A tryptophan at the end of a beta strand, just ahead of a long loop, is the most distinctive residue of this site. The target is a glutathione-specific gamma-glutamylcyclotransferase from the SAR116 cluster, and the binder is a 67-residue helical miniprotein. All structures and binding effects described here are computed, not measured.

Target sequence: MDRNAEREEHPLSRAMLESGLVQKLALDRDGKNSGVLSEDELIASRQQYVADDYIGPDIWVFGYGSLIWNPLITYEEKQFGRVYGFHKRFCLWTRLGRGSPEDPGLVLALDRGGSVRGFVFRIASKHAAQEMDILWQREMINNSYNPKWVSVHTNCGVKKALSFVIRRDE

Starting binder: MSRKEQYKKLKEKIAEKYLKGEIVDLSEYGLSEEEIEKLLEAANSAKSEEEFFKNQRKVLKEIYGVQ

Backbone model:
């Protein structure tokens, strides 16, 4: 008797990211030799870009895909912007907590060339490390992206923003 | 290779776990530039994650002639 033969999609939530549940489920599903980053590795990777005790201006994040409709980060403002030198392409994704577990789909990533439109989100500096850890839990579990500072052209000037570009072995 | 075989190979690749991030060259699975643009347009028009994957699946099925 198998009352759990049918699985349902569970929407990605901030609570799941904060708890590390998504990382744990990814590791359990894919195994420890799968390239899934540990929680300590995620924090260490984030620390290279935003320190635990960050002091400085508010941080901008550039979103071009699901961050636009489901940011899950706490932000102070959102503006349209354009990045040159990168464009959207499809990449592979089998992320728990989104879509159907049996029918994972393609997701968007940035690749070199062209341009891409999206939004920049301003994160209050006092919350920077916390909000960036949410982004790392969301984006970096499979080590599929390189975090990168990009120049975002907005109606209010050029903003230096953090974004996630597809990792390529060079 | 037939459209149905191309779609099966694409689904197998999507279902396969990947070790590093990988851009999918959809032309290797039989999609033309016009078909890839249609898929991108469907993805860009979505207003939610659920709609994003629903639109993607619908367009892929139309392109490959499957149900």
């Amino acid at each position: 008797m198998d009352r759990n033969a049918e699985r349902e999609e569970h929407p990605l939530s901030r609570a799941m990211l904060e708890s590390g549940l998504v990382q744990k489920l990814a590791l359990d599903r894919d195994g420890k030799n799968s390239g899934v980053l540990s929680e300590d590795e995620l924090i260490a990777s984030r620390q290279q870009y935003v320190a635990d005790d960050y002091i400085g201006p508010d941080i901008w994040v550039f979103g071009y895909g699901s961050l636009i409709w489901n940011p899950l980060i706490t932000y102070e403002e959102k503006q349209f912007g354009r990045v040159y030198g990168f464009h959207k392409r499809f990449c592979l994704w089998t992320r728990l907590g989104r879509g159907s577990p049996e029918d994972p789909g393609l997701v968007l990533a940035l690749d070199r060339g062209g341009s891409v439109r999206g939004f920049v989100f301003r994160i209050a500096s006092k919350h920077a490390a916390q909000e960036m850890d949410i982004l790392w839990q969301r984006e970096m579990i499979n080590n599929s992206y390189n975090p990168k500072w990009v120049s975002v052209h907005t109606n209010c000037g050029v903003k230096k923003a953090l974004s996630f570009v597809i990792r390529r072995d060079e | 290779m037939s459209r149905k075989e191309q779609y099966k190979k694409l689904k197998e690749k999507i279902a396969e776990k990947y070790l590093k991030g990988e851009i999918v060259d959809l032309s290797e699975y039989g999609l033309s530039e016009e078909e890839i643009e249609k898929l991108l347009e469907a993805a860009n028009s979505a207003k939610s994650e659920e709609e994003f994957f629903k639109n993607q699946r619908k367009v892929l099925k139309e392109i490959y002639g499957v149900q």

That tryptophan is the target's Trp93, on a strand that also carries Phe90 and Leu92. The binder meets this region with three helices and the loop after helix 1. Each round edits the template, meaning the best binder so far, and is judged against it.

## Round 1: position 13

The edit p.Lys13Arg changes a helix 1 residue that rests against target Leu92. Following it, the target is predicted to be bound better than by the template. Arginine keeps the positive charge and the Leu92 contact, while binder Arg57 loses its salt bridge to target Asp103, so the contacts do not explain the gain. The edit is carried forward.

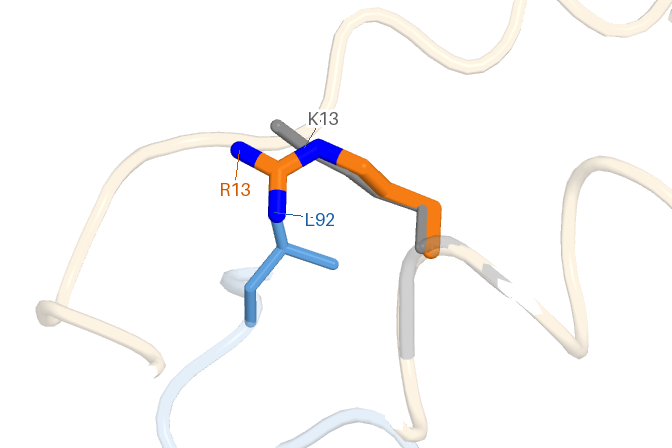
The p.Lys13Arg edit beside target Leu92, with the old side chain gray, the new one orange and target residues blue. Dashes in these pictures mark polar contacts in a single prediction; the discussion ignores those that don't recur across predictions.

## Round 2: positions 11, 19 and 25

In p.Lys11Met/p.Leu19Tyr/p.Asp25Gly, the helix 1 lysine grazes target Glu102 and Pro104. In the following loop, the leucine leans on target Leu92 and the aspartate brushes Arg89. The predicted effect is strongly unfavorable for binding. The variant cannot be placed reliably, and no single edit can be blamed.

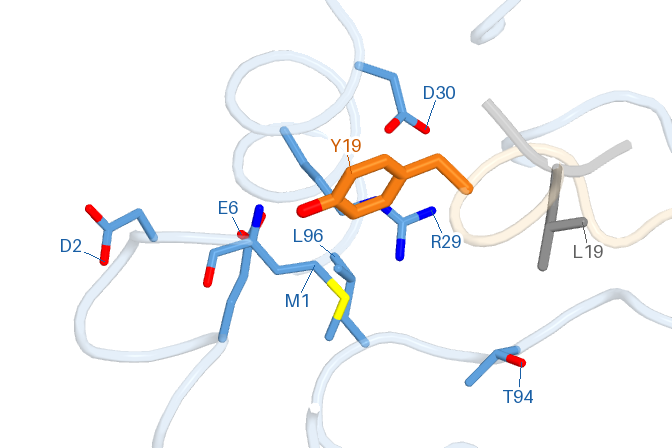
The p.Leu19Tyr edit, overlaid on the earlier pose, near target Arg29, Asp30, Thr94 and Leu96.

## Round 3: positions 13, 15 and 18

Next comes p.Arg13Ala/p.Ala15Val/p.Tyr18Phe. Binder Arg13 lies against target Leu92, while Ala15 and Tyr18 only skim target Pro104 and Asp30, respectively. The mutant is classed as affinity-reducing in the prediction. Its pose is uncertain, leaving the effects of a shorter side chain, an added branch and a missing hydroxyl unresolved.

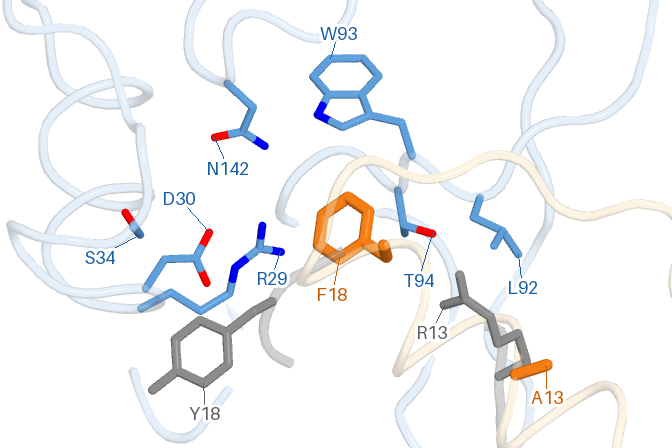
The p.Tyr18Phe and p.Arg13Ala edits, overlaid on the earlier pose, near target Asp30, Leu92 and Trp93.

## Round 4: position 53

The edit p.Phe53Leu replaces a helix 3 ring that touches target Arg98, Gly105 and Val107. The variant's engagement with the target likely fades. Leucine retains only Arg98, suggesting that it is too small to span this surface, and a regained salt bridge from binder Arg57 to target Asp103 does not compensate.

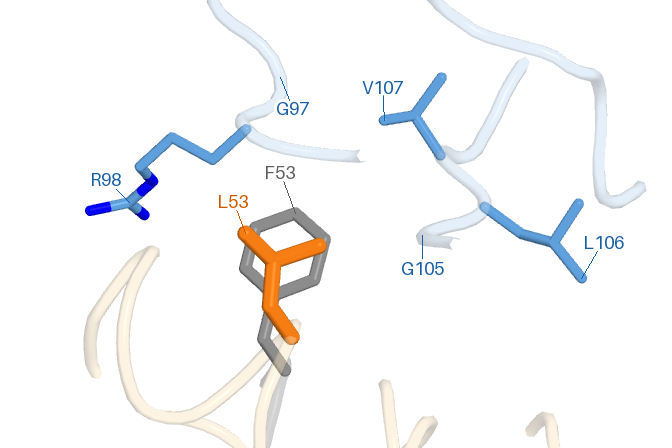
The p.Phe53Leu edit among target Arg98, Gly105 and Val107.

## Round 5: position 52

With p.Phe52Tyr, a hydroxyl is added to the helix 3 ring that sits against target Trp69, Val107 and Leu108. Here the edit keeps predicted binding roughly steady. Tyrosine holds Trp69 and Leu108, trades Val107 for Leu106, and hydrogen-bonds to the Leu106 backbone. That bond may only repay the cost of taking a hydroxyl out of water. The template keeps phenylalanine.

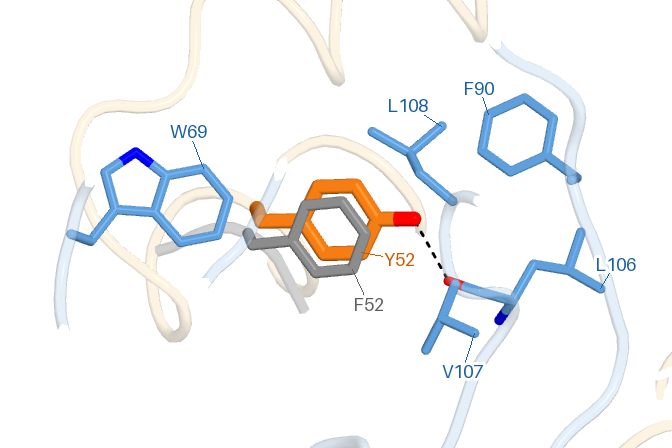
The p.Phe52Tyr edit among target Trp69, Leu106, Val107 and Leu108.

## Round 6: positions 19, 40 and 48

In p.Leu19Lys/p.Leu40Ile/p.Ser48Asn, binder Leu19 starts on target Leu92, Leu40 of helix 2 on target Phe90, and the loop residue Ser48 at the edge of target Trp69. The variant's predicted affinity comes out far behind the template's. No dependable pose emerges. Disturbing either leucine's hydrophobic contact could matter, but the edits are not tested separately.

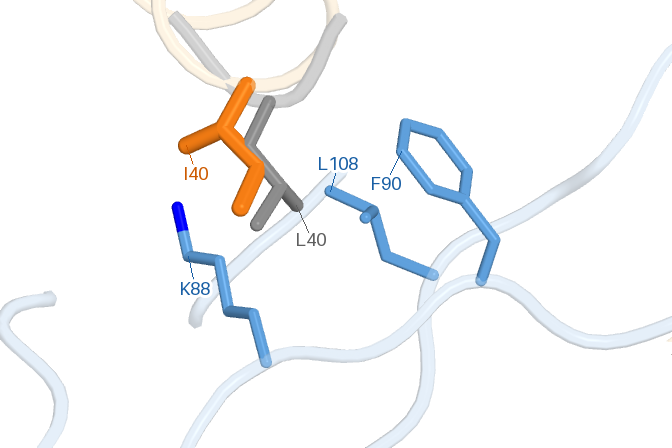
The p.Leu40Ile edit, overlaid on the earlier pose, near target Lys88, Phe90 and Leu108.

## Round 7: positions 14, 19 and 23

The edits are p.Ile14Trp/p.Leu19Gly/p.Ile23Leu. Ile14 of helix 1 contacts target Pro104, Gly105 and Leu106. In the binder loop, Leu19 touches target Leu92, and Ile23 touches Arg89, Asp111 and Ile166. Following these edits, the target is expected to be bound better than by the template.

Trp14 spreads over target Leu92 to Thr94 and the long loop, hydrogen-bonding to the backbones of Trp93 and Gly105. The Gly19 backbone bonds to target Thr94 and Asn142, perhaps because glycine allows a closer approach, while Leu23 keeps its predecessor's partners. The credit belongs to the set, and all three edits enter the template.

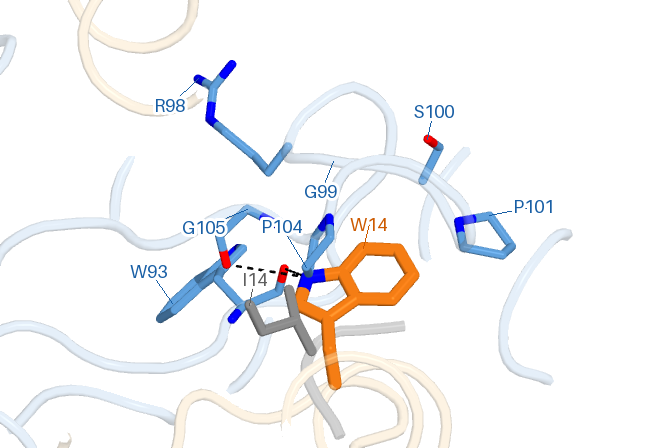
The p.Ile14Trp edit beside target Trp93, Pro101, Pro104 and Gly105.

## Round 8: position 49

The edit p.Glu49Arg reverses the charge of a helix 3 residue that touches target Trp69 and forms a salt bridge with Arg98. The computed effect is highly unfavorable for binding. The pose shifts, and the new arginine bonds to the backbone of target Gly97 but lies near the positive Arg29. Exchanging attraction for repulsion probably accounts for the drop.

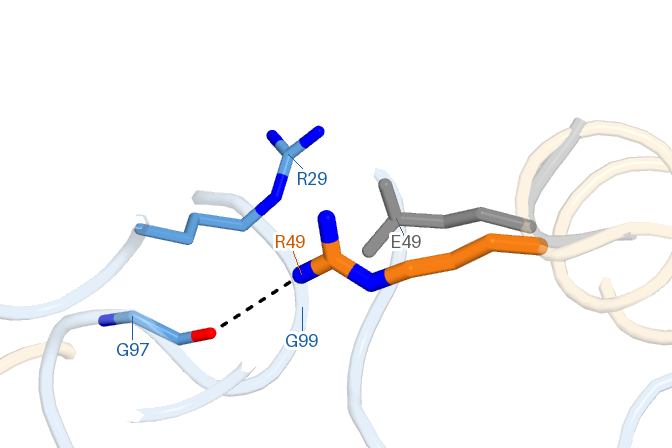
The p.Glu49Arg edit near target Arg29, Gly97 and Gly99, with the old binder overlaid on the new pose.

## Round 9: position 24

The edit p.Val24Asp alters a loop residue whose backbone bonds to target Arg89 and Phe90, and which nestles against Phe90, Cys91 and Leu92. The prediction classes this mutant as sharply affinity-reducing. Aspartate keeps only the Leu92 contact, and the backbone bonds disappear. Valine suits an extended chain on a nonpolar surface, whereas aspartate forms strands poorly and is costly to bury, which may explain both losses.

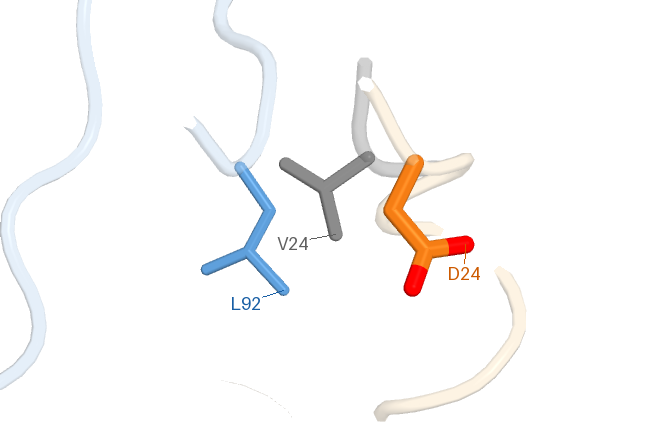
The p.Val24Asp edit beside target Leu92, with the old binder overlaid on the new pose.

## Round 10: position 14

The edit p.Trp14Leu removes the indole that covers target Leu92 to Thr94 and much of the long loop, and that bonds to the Trp93 and Gly105 backbones. The variant's engagement with the target likely intensifies, and by a wide margin.

The pose shifts, and Leu14 settles against target Trp93, Pro104, Gly105 and Leu106. Binder Leu10, Arg13 and Lys17 now also meet Trp93. A plausible reading is that leucine leaves room for helix 1 to close around the target's own tryptophan, so a residue with fewer contacts can improve the overall fit. Leu14 joins the template.

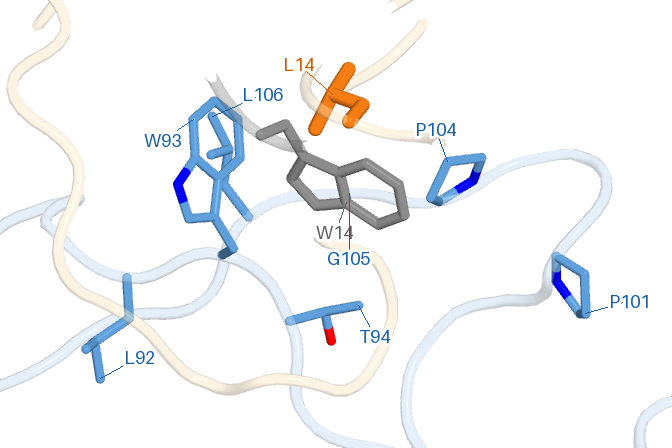
The p.Trp14Leu edit among target Trp93, Pro104, Gly105 and Leu106.

## Round 11: positions 23, 33 and 56

In p.Leu23Glu/p.Glu33Lys/p.Gln56Leu, binder Leu23 touches target Ile166 and bonds through its backbone to Trp93. Glu33 of helix 2 pairs with target Arg89, and Gln56 of helix 3 lies on target Gly105 and Leu106, bonding to the latter's backbone. Here the edits lower predicted binding greatly. No trustworthy pose results. Lysine cannot replace the salt bridge, nor leucine the side-chain hydrogen bond, but each edit's share is unknown.

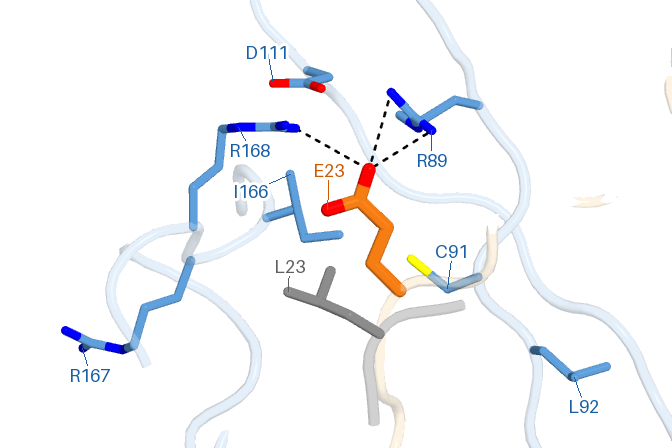
The p.Leu23Glu edit near target Arg89, Asp111 and Ile166.

## Round 12: position 53

The edit p.Phe53Trp enlarges the ring that now rests on target Arg98, Gly99 and Gly105. The variant's modelled affinity comes out well behind the template's. Tryptophan keeps Arg98 and Gly105 and exchanges Gly99 for Leu106 and Val107, which offers no obvious explanation. Together with round 4, this suggests a space suited to phenylalanine's size and shape.

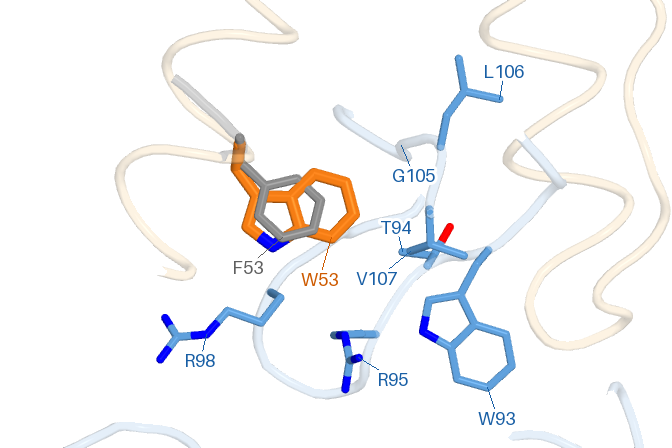
The p.Phe53Trp edit among target Arg98, Gly105, Leu106 and Val107.

## Round 13: positions 14, 40 and 47

In p.Leu14Gln/p.Leu40Ile/p.Lys47Ile, binder Leu14 begins against target Trp93 and Pro104 to Leu106, Leu40 against target Lys88, and the loop residue Lys47 just within reach of target Trp69. Following these edits, the target is predicted to be bound much worse than by the template.

The pose moves: Gln14 keeps only Pro104, Ile40 meets Phe90, and Ile47 stays peripheral. Binder Leu10, Arg13 and Lys17 all leave Trp93. A polar glutamine in this hydrophobic cluster is a reasonable suspect, though it is not tested alone.

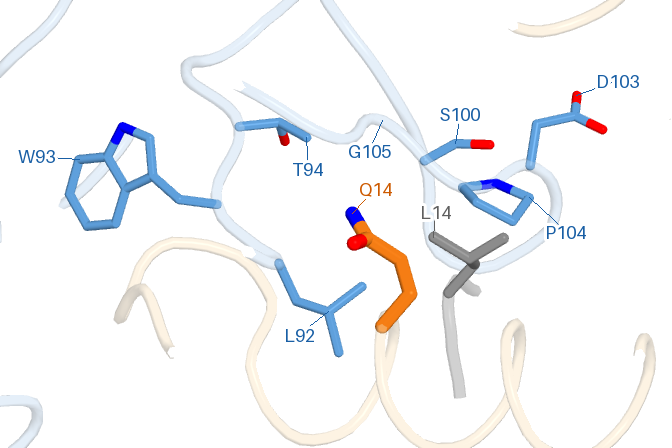
The p.Leu14Gln edit near target Trp93, Pro104 and Gly105.

## Round 14: positions 18, 19 and 23

The edits p.Tyr18Trp/p.Gly19Tyr/p.Leu23Trp all enlarge the binder loop's side chains. Tyr18 lies on target Thr94, Leu96, Ser100, Pro101 and Pro104, and its backbone bonds to Arg29. Gly19 bonds to target Arg29, Thr94 and Leu96, while Leu23 touches Ile166 and bonds to Trp93. The predicted effect is very unfavorable for binding.

In a shifted pose, Trp18 touches target Trp93, Tyr19 moves to Asp30 and Ser144, and Trp23 spreads around Arg89 and Ile166. The former backbone bonds vanish and helix 1 loosens its hold on Trp93, possibly because the combined bulk displaces the loop.

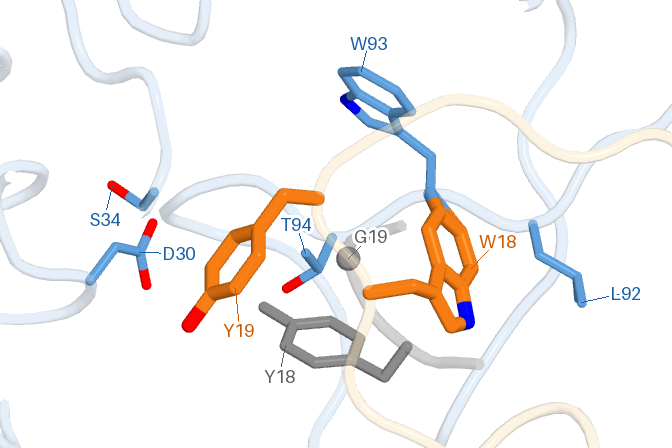
The p.Tyr18Trp and p.Gly19Tyr edits near target Asp30, Trp93 and Thr94, with the old binder overlaid on the new pose.

## Round 15: position 39

The edit p.Leu39Trp changes a helix 2 residue seated on target Phe90. The mutant's computed classification is strongly affinity-reducing. Tryptophan reaches target Leu92 and Leu106 instead, while binder Val24 loses Leu92 and Leu14 loses Leu106. The large ring appears to crowd its neighbors off surfaces they already cover.

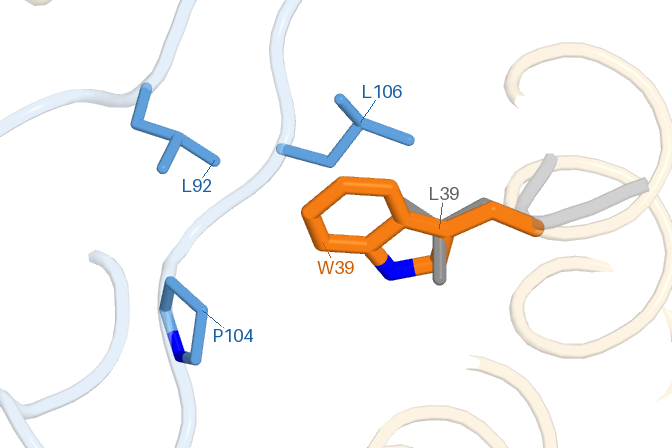
The p.Leu39Trp edit near target Leu92, Pro104 and Leu106, with the old binder overlaid on the new pose.

## Round 16: position 49

The edit p.Glu49Leu neutralizes the glutamate that lies along target Arg98 and pairs with its charge. The variant's engagement with the target likely fades considerably. Leucine still touches Arg98 but cannot form the salt bridge. Read alongside round 8, this suggests that the negative charge itself matters.

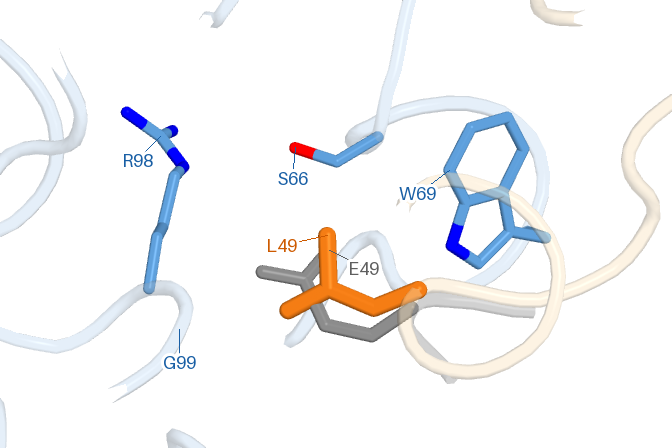
The p.Glu49Leu edit near target Trp69 and Arg98.

## Round 17: positions 18, 44 and 47

In p.Tyr18Val/p.Asn44Leu/p.Lys47Ala, binder Tyr18 starts against the target's long loop, Asn44 of helix 2 hydrogen-bonds to target Lys88, and Lys47 grazes Trp69. Here the edits lower expected binding steeply. The variant has no credible pose. Losing the ring or the amide could each contribute, but the causes cannot be separated.

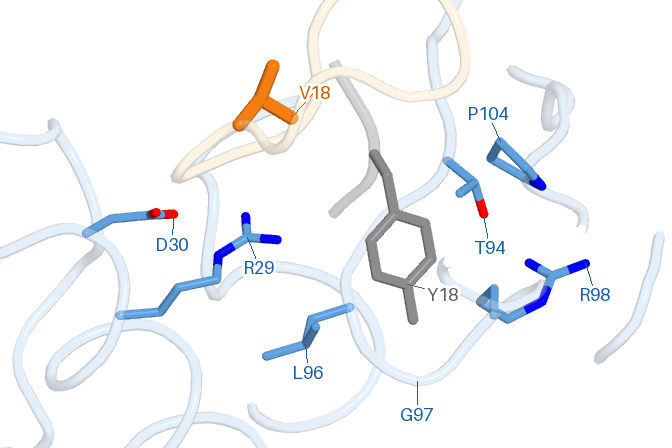
The p.Tyr18Val edit, overlaid on the earlier pose, near target Thr94, Leu96 and Pro104.

## What the target wants

The best design is the template from round 10, which differs from the start by p.Lys13Arg/p.Ile14Leu/p.Leu19Gly/p.Ile23Leu. It is predicted to bind far better than the start, with a confidently modelled interface.

Final binder: MSRKEQYKKLKERLAEKYGKGELVDLSEYGLSEEEIEKLLEAANSAKSEEEFFKNQRKVLKEIYGVQ

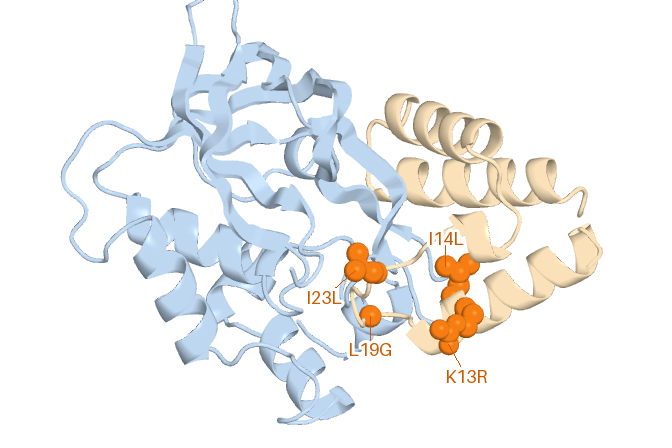
The final complex, with the target pale blue, the binder pale orange and side chains that differ from the start as orange spheres.

The predictions favor a binder that surrounds target Trp93, with a medium-sized hydrophobic residue, leucine, at position 14 and support from Leu10, Arg13 and Lys17. They also favor a binder loop that bonds backbone to backbone along target Cys91 to Leu96 and ends this stretch with a nonpolar Val24. Tyr18, Gly19 and Leu23 suit that arrangement, although their evidence comes only from combined edits.

Elsewhere, the models prefer leucine at binder position 39 against target Phe90, either phenylalanine or tyrosine at 52 against Trp69 and Leu108, and phenylalanine at 53 beside a negatively charged Glu49, both meeting Arg98. Binder Glu33, Asn44, Gln56 and Arg57 supply polar links whose individual worth is untested.

The predictions disfavor burying aspartate at 24, removing or reversing the charge at 49, shrinking the ring at 53, and putting tryptophan where leucine or phenylalanine already fits at 14, 39 or 53.